Design review: an antibody Fv against a putative ATP-dependent zinc protease domain-containing protein

The target is a putative ATP-dependent zinc protease domain-containing protein from Candidatus Berkelbacteria, possibly a single domain of it: MKKKKKIIGVIEKIVIAGCNGKKKKVLARIDTGAALTSIDETIARKIGYLETIKEFEKRLSICEKKILKMNRAERENCFSNTPGLKKYIKINSAHGFSFRPIVNISLNINNMDIESEATIIDRSHLKYPVIIGRKDLSGFLVNIISEKI

The starting Fv, with its heavy chain (HC) and light chain (LC) each numbered sequentially: VH: EVQLQESGPSLVKPSQTLSLTCSVTGDSVTSHEWSWIRKFPGNKLEYMGYIDEKGVTFYHPSLKSRISITRDTSKNQYYLQLNSVTTEDTATYYCARSGSGYWGQGTSVTVSS VL: DIVLTQSPATLSVTPGDSVSLSCRASQSVKKFLHWYQQKSHESPRLLIKYATTLESGIPSRFSGSGSGTDFTLSINSVETEDFGMYFCQQNWRLLETFGGGTKLEIK

A model of the two together, with the target as the first chain:
């Protein structure tokens, strides 16, 4: 028998954990228009990815002049052995390209535990530091009228 | 040197509102998550709720209809308000910085006619 | 809600004995389980955080183990100052909860 899907709103207070026993309680936007979950750099640091971010940025700066000309294997070599890094992603925007780290996360959303991954993006100018994407929403029905937990 | 100190009445009558203050020194109420916990007669501990560094609150579901946690950043204090108390709210009340060893001394509150 | 069940409820020992206190969670709390000591008329004192990490200033005779749902606090060679109440606490969920406690008392 399948479990019933839980109902959640468009804004949820969640628990997010990274590594080294670190976690944070945050407000997250539930975003059915996003494929992947993303988190602000400040949240990522608080959940244990400070060294990951520092090392990723260091390696990116070393490779920066050549990274767009590199093949996939060469790009992977740029970031190999970065502590805590799961993978990376190239993000296209109106202002160009950026490369961002992807890390493992554990989520609790409305008492449902989810093991997932998140892109670390600068969201310091946005109201919600965390966006929950469709990949992490399969156990839920989203009530678009409810704006709170 | 983080220190927390509870203050408020030691006796409250049923149906009244219990109001407690936590004064924080050595840290800012806007830099961490701050909680209220109570210990009933018989040594049962109950997490009542918290206010986070952005002022967002969370309350124990059984208390949600009558609890309020607020703060005053200029006084570096945060507060508990519990409405419509009964004798079952008799407890020692603690303020604490969430997830840490920093707890107040506790204040004993009796709800009685 | 996550229920934490502590056993035994009371543990009577002689100073010098080694003891283990159990805490079981109704659902996984991963490693987000913490141990407190509370003596009469004092506030709770954090002993172990994240199941296994000894808090600064806590004697090394205290140790913690476990993850998920089954956790243990161990005291190697109990001292007279160790008698009192011991509580486990989880903070994996938004609603944080405490165990019912174990009273450690002198035999």
């Amino acid at each position: 028998m399948k479990k019933k899907k839980k109902i959640i709103g468009v804004i949820e207070k969640i628990v997010i954990a990274g590594c080294n026993g670190k976690k944070k309680k945050v407000l997250a936007r539930i975003d059915t228009g996003a494929a992947l979950t993303s988190i602000d750099e400040t949240i990522a640091r608080k959940i244990g990815y400070l060294e990951t971010i520092k090392e990723f940025e260091k390696r990116l700066s070393i490779c920066e002049k050549k990274i767009l000309k590199m093949n996939r294997a060469e790009r992977e070599n740029c970031f190999s052995n970065t502590p805590g890094l799961k993978k990376y992603i190239k993000i296209n925007s109106a202002h160009g390209f950026s490369f961002r780290p992807i890390v493992n996360i554990s989520l609790n959303i409305n008492n449902m535990d989810i093991e997932s991954e998140a892109t670390i993006i600068d969201r310091s100018h946005l109201k919600y530091p965390v966006i929950i994407g469709r990949k992490d929403l399969s156990g839920f029905l989203v009530n678009i009228i409810s704006e709170k937990i | 040197e983080v220190q927390l100190q509870e203050s408020g009445p030691s006796l409250v009558k049923p149906s009244q509102t219990l109001s407690l203050t936590c004064s924080v020194t050595g840290d800012s109420v806007t830099s961490h998550e701050w909680s209220w916990i109570r210990k009933f007669p018989g040594n049962k501990l109950e997490y009542m709720g918290y206010i986070d560094e952005k002022g967002v609150t969370f309350y124990h579901p059984s208390l949600k209809s009558r609890i309020s946690i607020t703060r005053d950043t200029s006084k570096n204090q945060y507060y508990l308000q519990l409405n419509s108390v009964t004798t079952e709210d008799t407890a020692t009340y603690y303020c604490a910085r969430s997830g840490s060893g920093y707890w107040g001394q506790g204040t004993s509150v009796t709800v009685s006619s | 809600d996550i229920v934490l069940t502590q056993s035994p409820a009371t543990l009577s020992v002689t100073p010098g004995d080694s003891v283990s206190l159990s805490c079981r969670a109704s659902q996984s709390v991963k490693k987000f389980l913490h141990w407190y000591q509370q003596k009469s008329h004092e506030s709770p004192r954090l002993l172990i955080k994240y199941a296994t990490t000894l808090e600064s200033g806590i004697p090394s005779r205290f140790s913690g183990s476990g993850s998920g749902t089954d956790f243990t606090l161990s005291i190697n060679s109990v001292e007279t100052e160790d008698f009192g109440m011991y509580f486990c606490q989880q903070n994996w969920r938004l609603l944080e909860t405490f165990g019912g406690g174990t009273k450690l008392e002198i035999k």

All structures and binding outcomes here come from prediction, not from experiment.

1. The first mutant carries HC G101A in CDR-H3, where Gly101 has no consistent contact with the target. Predicted binding is improved, and the mutant becomes the parent sequence. Ala101 makes no lasting contact either, but the backbone of HC Thr57 gains a hydrogen bond to target Lys13, while HC Tyr50 and HC Asp52 let go of that lysine. Alanine may restrict the loop's flexibility, though no direct contact explains the gain.

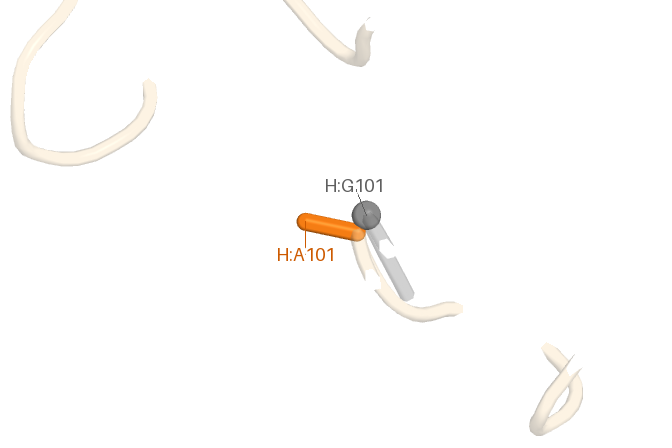
HC G101A, with no target residue near enough to draw; close-ups show the old side chain in gray, the new one in orange and target residues in blue. Dashes in these pictures mark polar contacts in a single prediction; only those that persist from model to model count as bonds in the text.

2. LC L94W replaces a CDR-L3 leucine that rests against target Lys13, Val15 and Lys25. The modelled interaction gets much weaker. Trp94 still touches the lysines and makes a backbone hydrogen bond to Lys25, but it loses Val15, and HC Glu33 shifts from target Lys25 to Lys24. The indole is probably too bulky for a space that suits leucine.

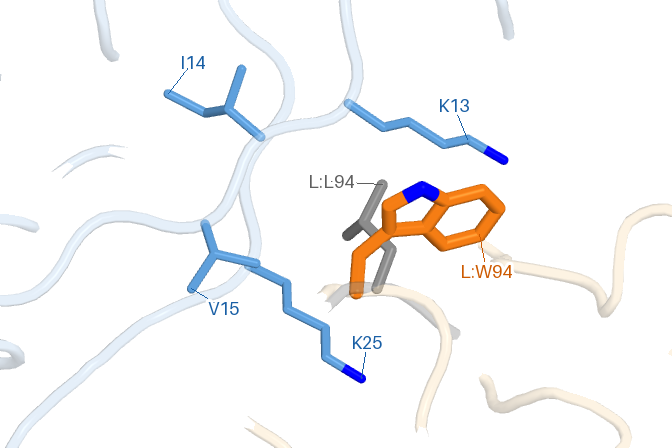
LC L94W with target Lys13, Ile14, Val15 and Lys25.

3. In CDR-H2, HC E53W replaces a glutamate that forms salt bridges with target Lys24 and Lys46. The result is a large predicted loss. Trp53 only grazes Lys24, which suggests that a broad aromatic surface cannot stand in for a negative charge between these lysines.

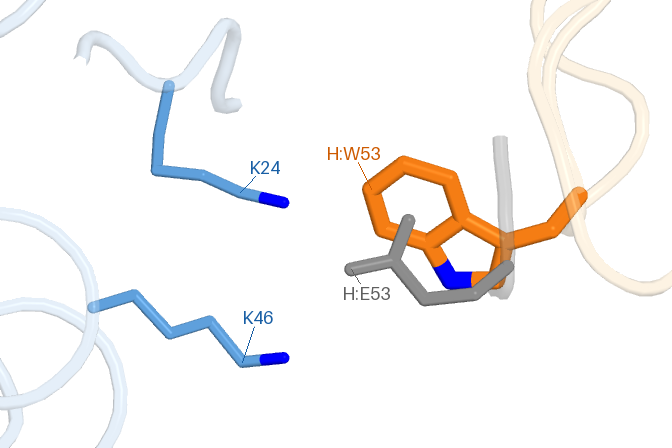
HC E53W with target Lys24 and Lys46.

4. HC E53D keeps the charge of the glutamate that pairs with target Lys24 and Lys46, on a side chain one methylene shorter. Predicted binding is reduced. Asp53 holds no stable contact, and the hydrogen bonds from HC Thr57 to target Lys13 and from LC Arg93 to target Asn111 disappear, although HC Asp52 regains Lys13. The position appears to need reach as well as charge.

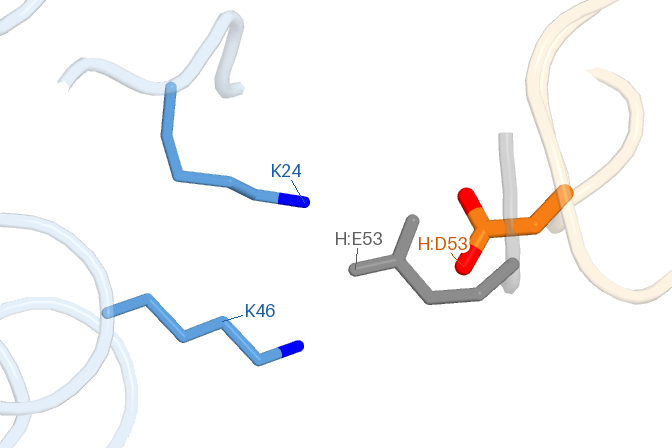
HC E53D with target Lys24 and Lys46.

5. HC F58M swaps a CDR-H2 phenylalanine that lies against target Lys13. The calculation disfavors this mutant. Met58 finds no steady partner, and the hydrogen bonds of HC Thr57 and LC Arg93 are again lost, while HC Asp52 pairs with target Lys13 and LC Phe32 touches target Lys22. A flat ring likely supports the hydrocarbon stem of Lys13 better than a flexible methionine does.

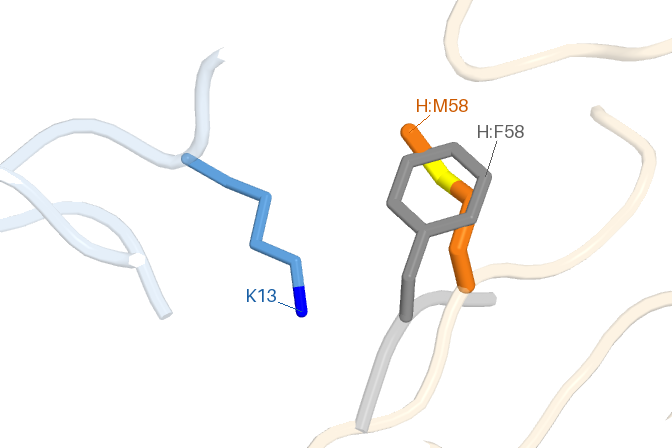
HC F58M with target Lys13.

6. LC R93E reverses a charge in CDR-L3, where Arg93 touches target Asn108, hydrogen-bonds to Asn111 and forms a salt bridge with Asp113. Predicted binding is sharply reduced. The mutant cannot be placed reliably on the target, so its contacts are unknown. Repulsion between Glu93 and target Asp113 is a plausible cause, since this patch is acidic despite the many lysines elsewhere.

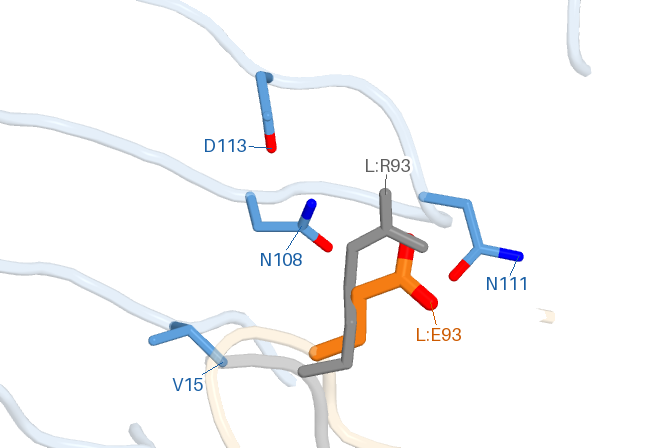
LC R93E with target Val15, Asn108, Asn111 and Asp113.

7. HC D52Q alters a CDR-H2 aspartate that, in the parent sequence, only brushes target Lys25. The mutant is expected to be a much weaker binder. Gln52 adds a hydrogen bond to the backbone of Lys25, so the contacts do not account for the loss. One possibility is that the aspartate's charge attracts the nearby lysines even without a persistent salt bridge.

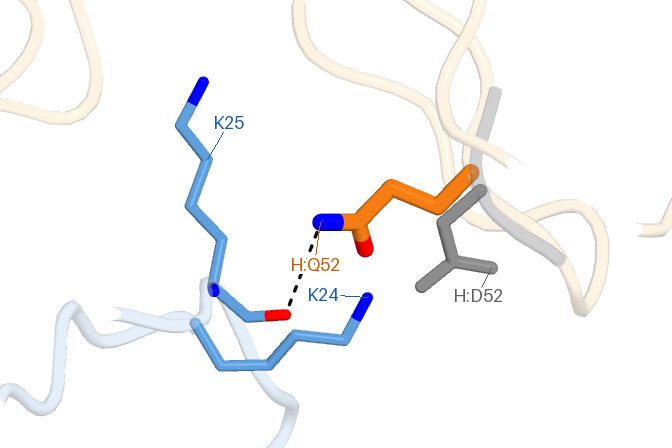
HC D52Q with target Lys24 and Lys25.

8. HC Y50F takes the hydroxyl off a CDR-H2 tyrosine that sits against target Lys25. The modelled interaction gets weaker. Phe50 touches target Lys13 as well as Lys25, HC Asp52 takes over from HC Thr57 as a partner of Lys13, and LC Phe32 reaches target Lys22. Since the added packing does not compensate, a polar oxygen may be useful this close to Lys25.

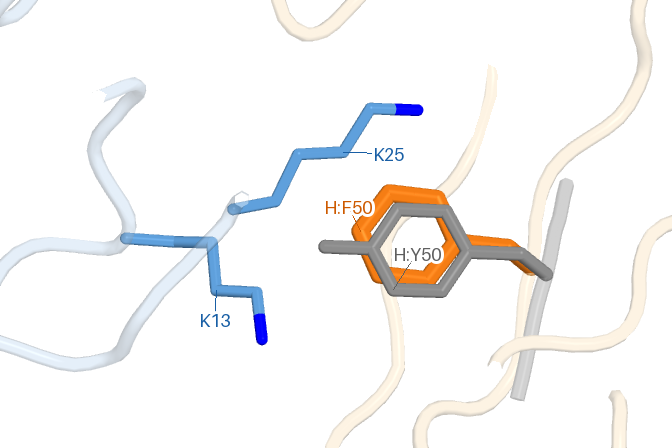
HC Y50F with target Lys13 and Lys25.

9. HC Y50E puts an acid in place of the same tyrosine beside target Lys25. This brings a predicted gain, and the swap joins HC G101A in the parent sequence. Glu50 keeps the packing against Lys25 and adds a salt bridge to it. HC Glu33 leaves Lys25 for target Lys24, HC Asp52 also pairs with Lys24, and LC Leu94 picks up target Ile14. The likely benefit is a direct charge partner for Lys25 that frees neighboring acids to engage Lys24.

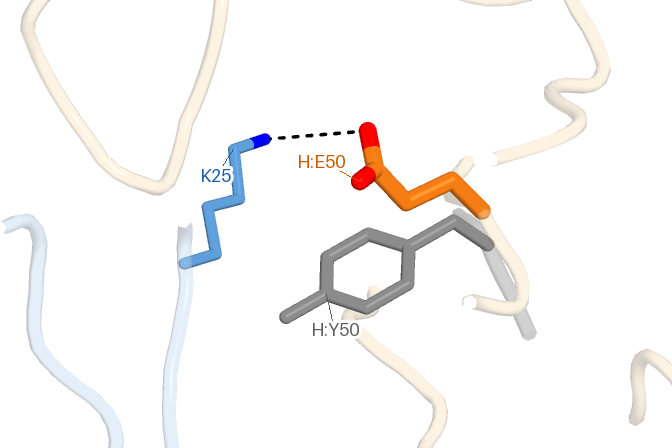
HC Y50E with target Lys25.

10. HC F58Q returns to Phe58, whose ring now lies against target Lys13 and Lys25. Predicted binding is reduced. Gln58 makes only glancing contact with Lys13, HC Thr57 loses its hydrogen bond to that residue, and HC Asp52 turns from target Lys24 to Lys13. As with methionine, the missing ring seems to leave the lysine stems without a surface to rest on.

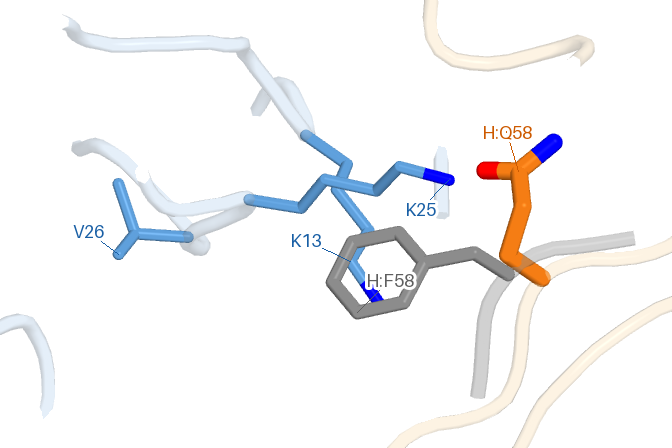
HC F58Q with target Lys13, Lys25 and Val26.

11. LC Y50I changes a CDR-L2 tyrosine that contacts Gly21 in a target loop. The calculation favors the swap, and it is carried into the parent sequence. Ile50 touches the same glycine, and no contact changes elsewhere. A compact branched side chain may fit more easily against the loop, but the contacts alone leave the gain unexplained.

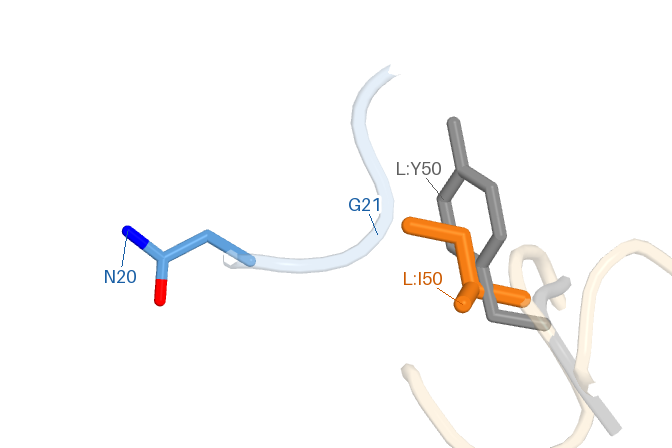
LC Y50I with target Asn20 and Gly21.

12. LC W92F exchanges one aromatic residue for another in CDR-L3. Trp92 lies across target Val15, Ala17, Ser106, Leu107, Asn108 and Asp113, and hydrogen-bonds to Asp113. The outcome is a predicted loss. Phe92 retains only the packing against Asp113, while LC Lys30 gains a hydrogen bond to target Ser106 and LC Arg93 touches target Asn108. The smaller ring probably cannot span these strands, and it has no indole NH to donate a hydrogen bond.

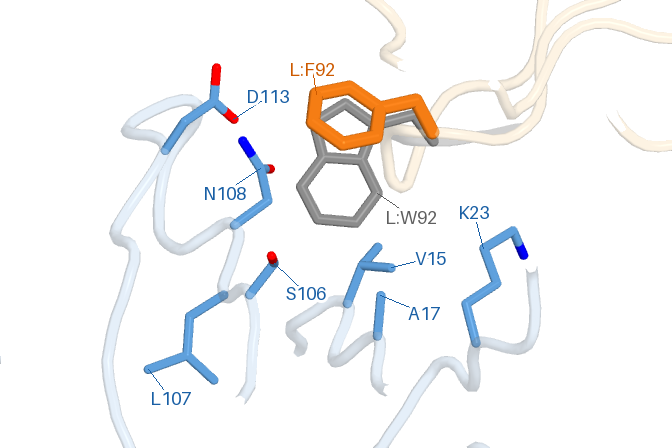
LC W92F with target Val15, Ala17, Ser106, Leu107, Asn108 and Asp113.

13. In CDR-L1, LC F32L replaces a ring that meets target Ala17, Gly21 and Lys23. Predicted binding is essentially unchanged, and the parent sequence keeps Phe32. Leu32 holds Gly21 and Lys23 but loses Ala17. Meanwhile LC Lys30 touches target Ser106, LC Arg93 touches target Asn108, and LC Glu96 forms a salt bridge with target Lys23. These gains may offset the loss, suggesting that an aromatic ring is dispensable here.

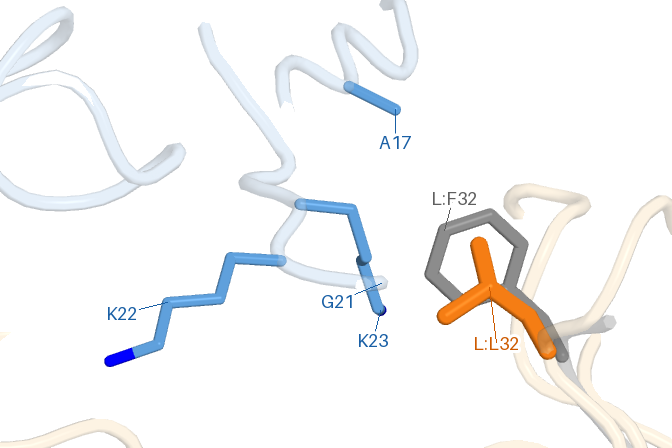
LC F32L with target Ala17, Gly21, Lys22 and Lys23.

14. LC E96W swaps a CDR-L3 glutamate that lies against target Lys25 and forms a salt bridge with it. A weaker binder is expected. Trp96 preserves the packing but cannot pair with the charge, and HC Asp52 loses its salt bridge to target Lys24. Lys25 appears to benefit from an LC acid even with HC Glu50 already beside it.

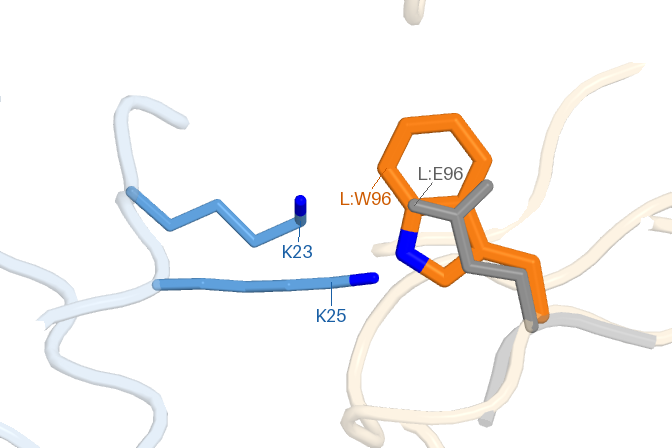
LC E96W with target Lys23 and Lys25.

15. LC W92S puts a small polar residue in place of the tryptophan that covers target Val15, Ala17, Ser106 to Asn108, and Asp113. The modelled interaction weakens. Ser92 scarcely reaches Val15 and Asn108, and HC Phe58 comes away from target Lys13 and Lys25. The tryptophan may therefore help seat the whole Fv, in addition to covering its own patch.

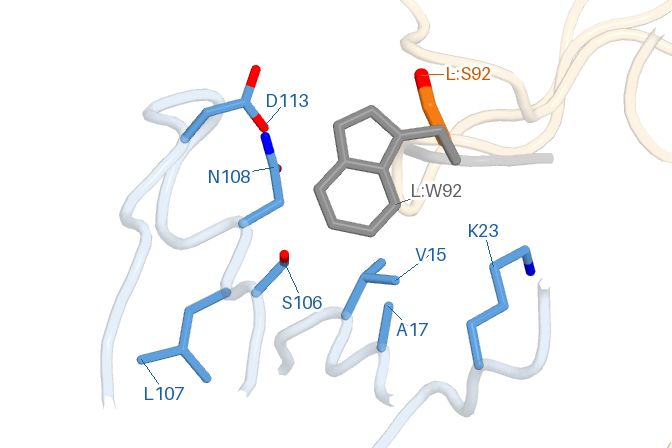
LC W92S with target Val15, Ala17, Ser106, Leu107, Asn108 and Asp113.

16. LC E96Y substitutes tyrosine for the glutamate paired with target Lys25. This mutant is disfavored by the calculation. Tyr96 stays against Lys25 and hydrogen-bonds to target Lys23, but the salt bridge is gone. Together with the tryptophan swap at this position, the result points to charge as the likely requirement, although added bulk could also play a part.

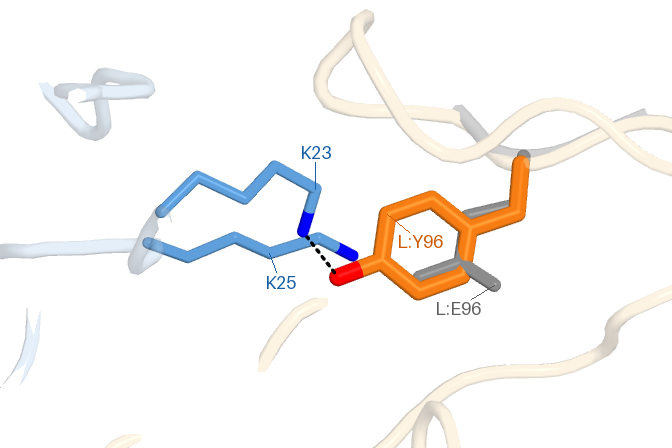
LC E96Y with target Lys23 and Lys25.

The best design is the mutant from trial 11, which combines HC G101A, HC Y50E and LC Y50I. It is expected to be a much stronger binder than the starting Fv, and its interface is modelled with confidence.

Its sequence is: VH: EVQLQESGPSLVKPSQTLSLTCSVTGDSVTSHEWSWIRKFPGNKLEYMGEIDEKGVTFYHPSLKSRISITRDTSKNQYYLQLNSVTTEDTATYYCARSGSAYWGQGTSVTVSS VL: DIVLTQSPATLSVTPGDSVSLSCRASQSVKKFLHWYQQKSHESPRLLIKIATTLESGIPSRFSGSGSGTDFTLSINSVETEDFGMYFCQQNWRLLETFGGGTKLEIK

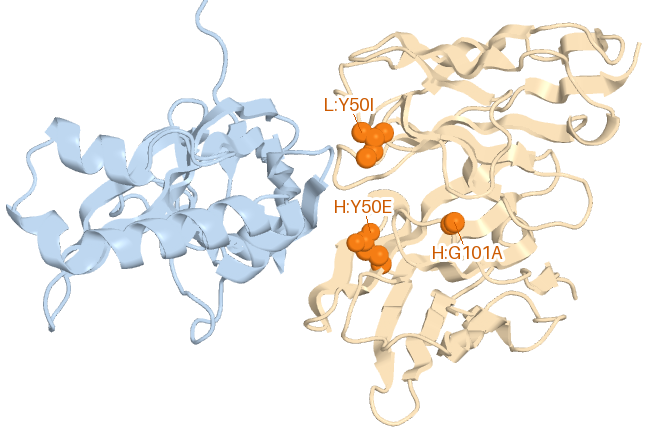
The whole final complex, with the target in pale blue, the binder in pale orange and the side chains that differ from the start as orange spheres.

The predictions favor a binder that meets the target's lysines with well-placed acids. HC Glu50 and LC Glu96 pair with target Lys25, HC Glu33 and HC Asp52 pair with target Lys24, and HC Glu53 has the length to bridge target Lys24 and Lys46. The same region also appears to want nonpolar packing, supplied by a ring at HC 58 against target Lys13, Lys25 and Val26, and by a leucine at LC 94 against target Lys13 to Val15 and Lys25.

Around target Asp113 and Glu115, the favored charge reverses. LC Lys30 pairs with Glu115, LC Arg93 hydrogen-bonds to nearby target Asn111, and LC Trp92 covers the adjoining strands while hydrogen-bonding to Asp113. Alanine at HC 101 and isoleucine at LC 50 are favored for less clear reasons, and LC 32 accepts leucine about as well as phenylalanine.

The calculations argue against neutralizing HC Asp52, HC Glu53 or LC Glu96, shortening HC Glu53, and giving up the ring at HC 58 or the indole at LC 92. They also disfavor phenylalanine at HC 50, and strongly disfavor the bulk of tryptophan at LC 94 and an acid at LC 93.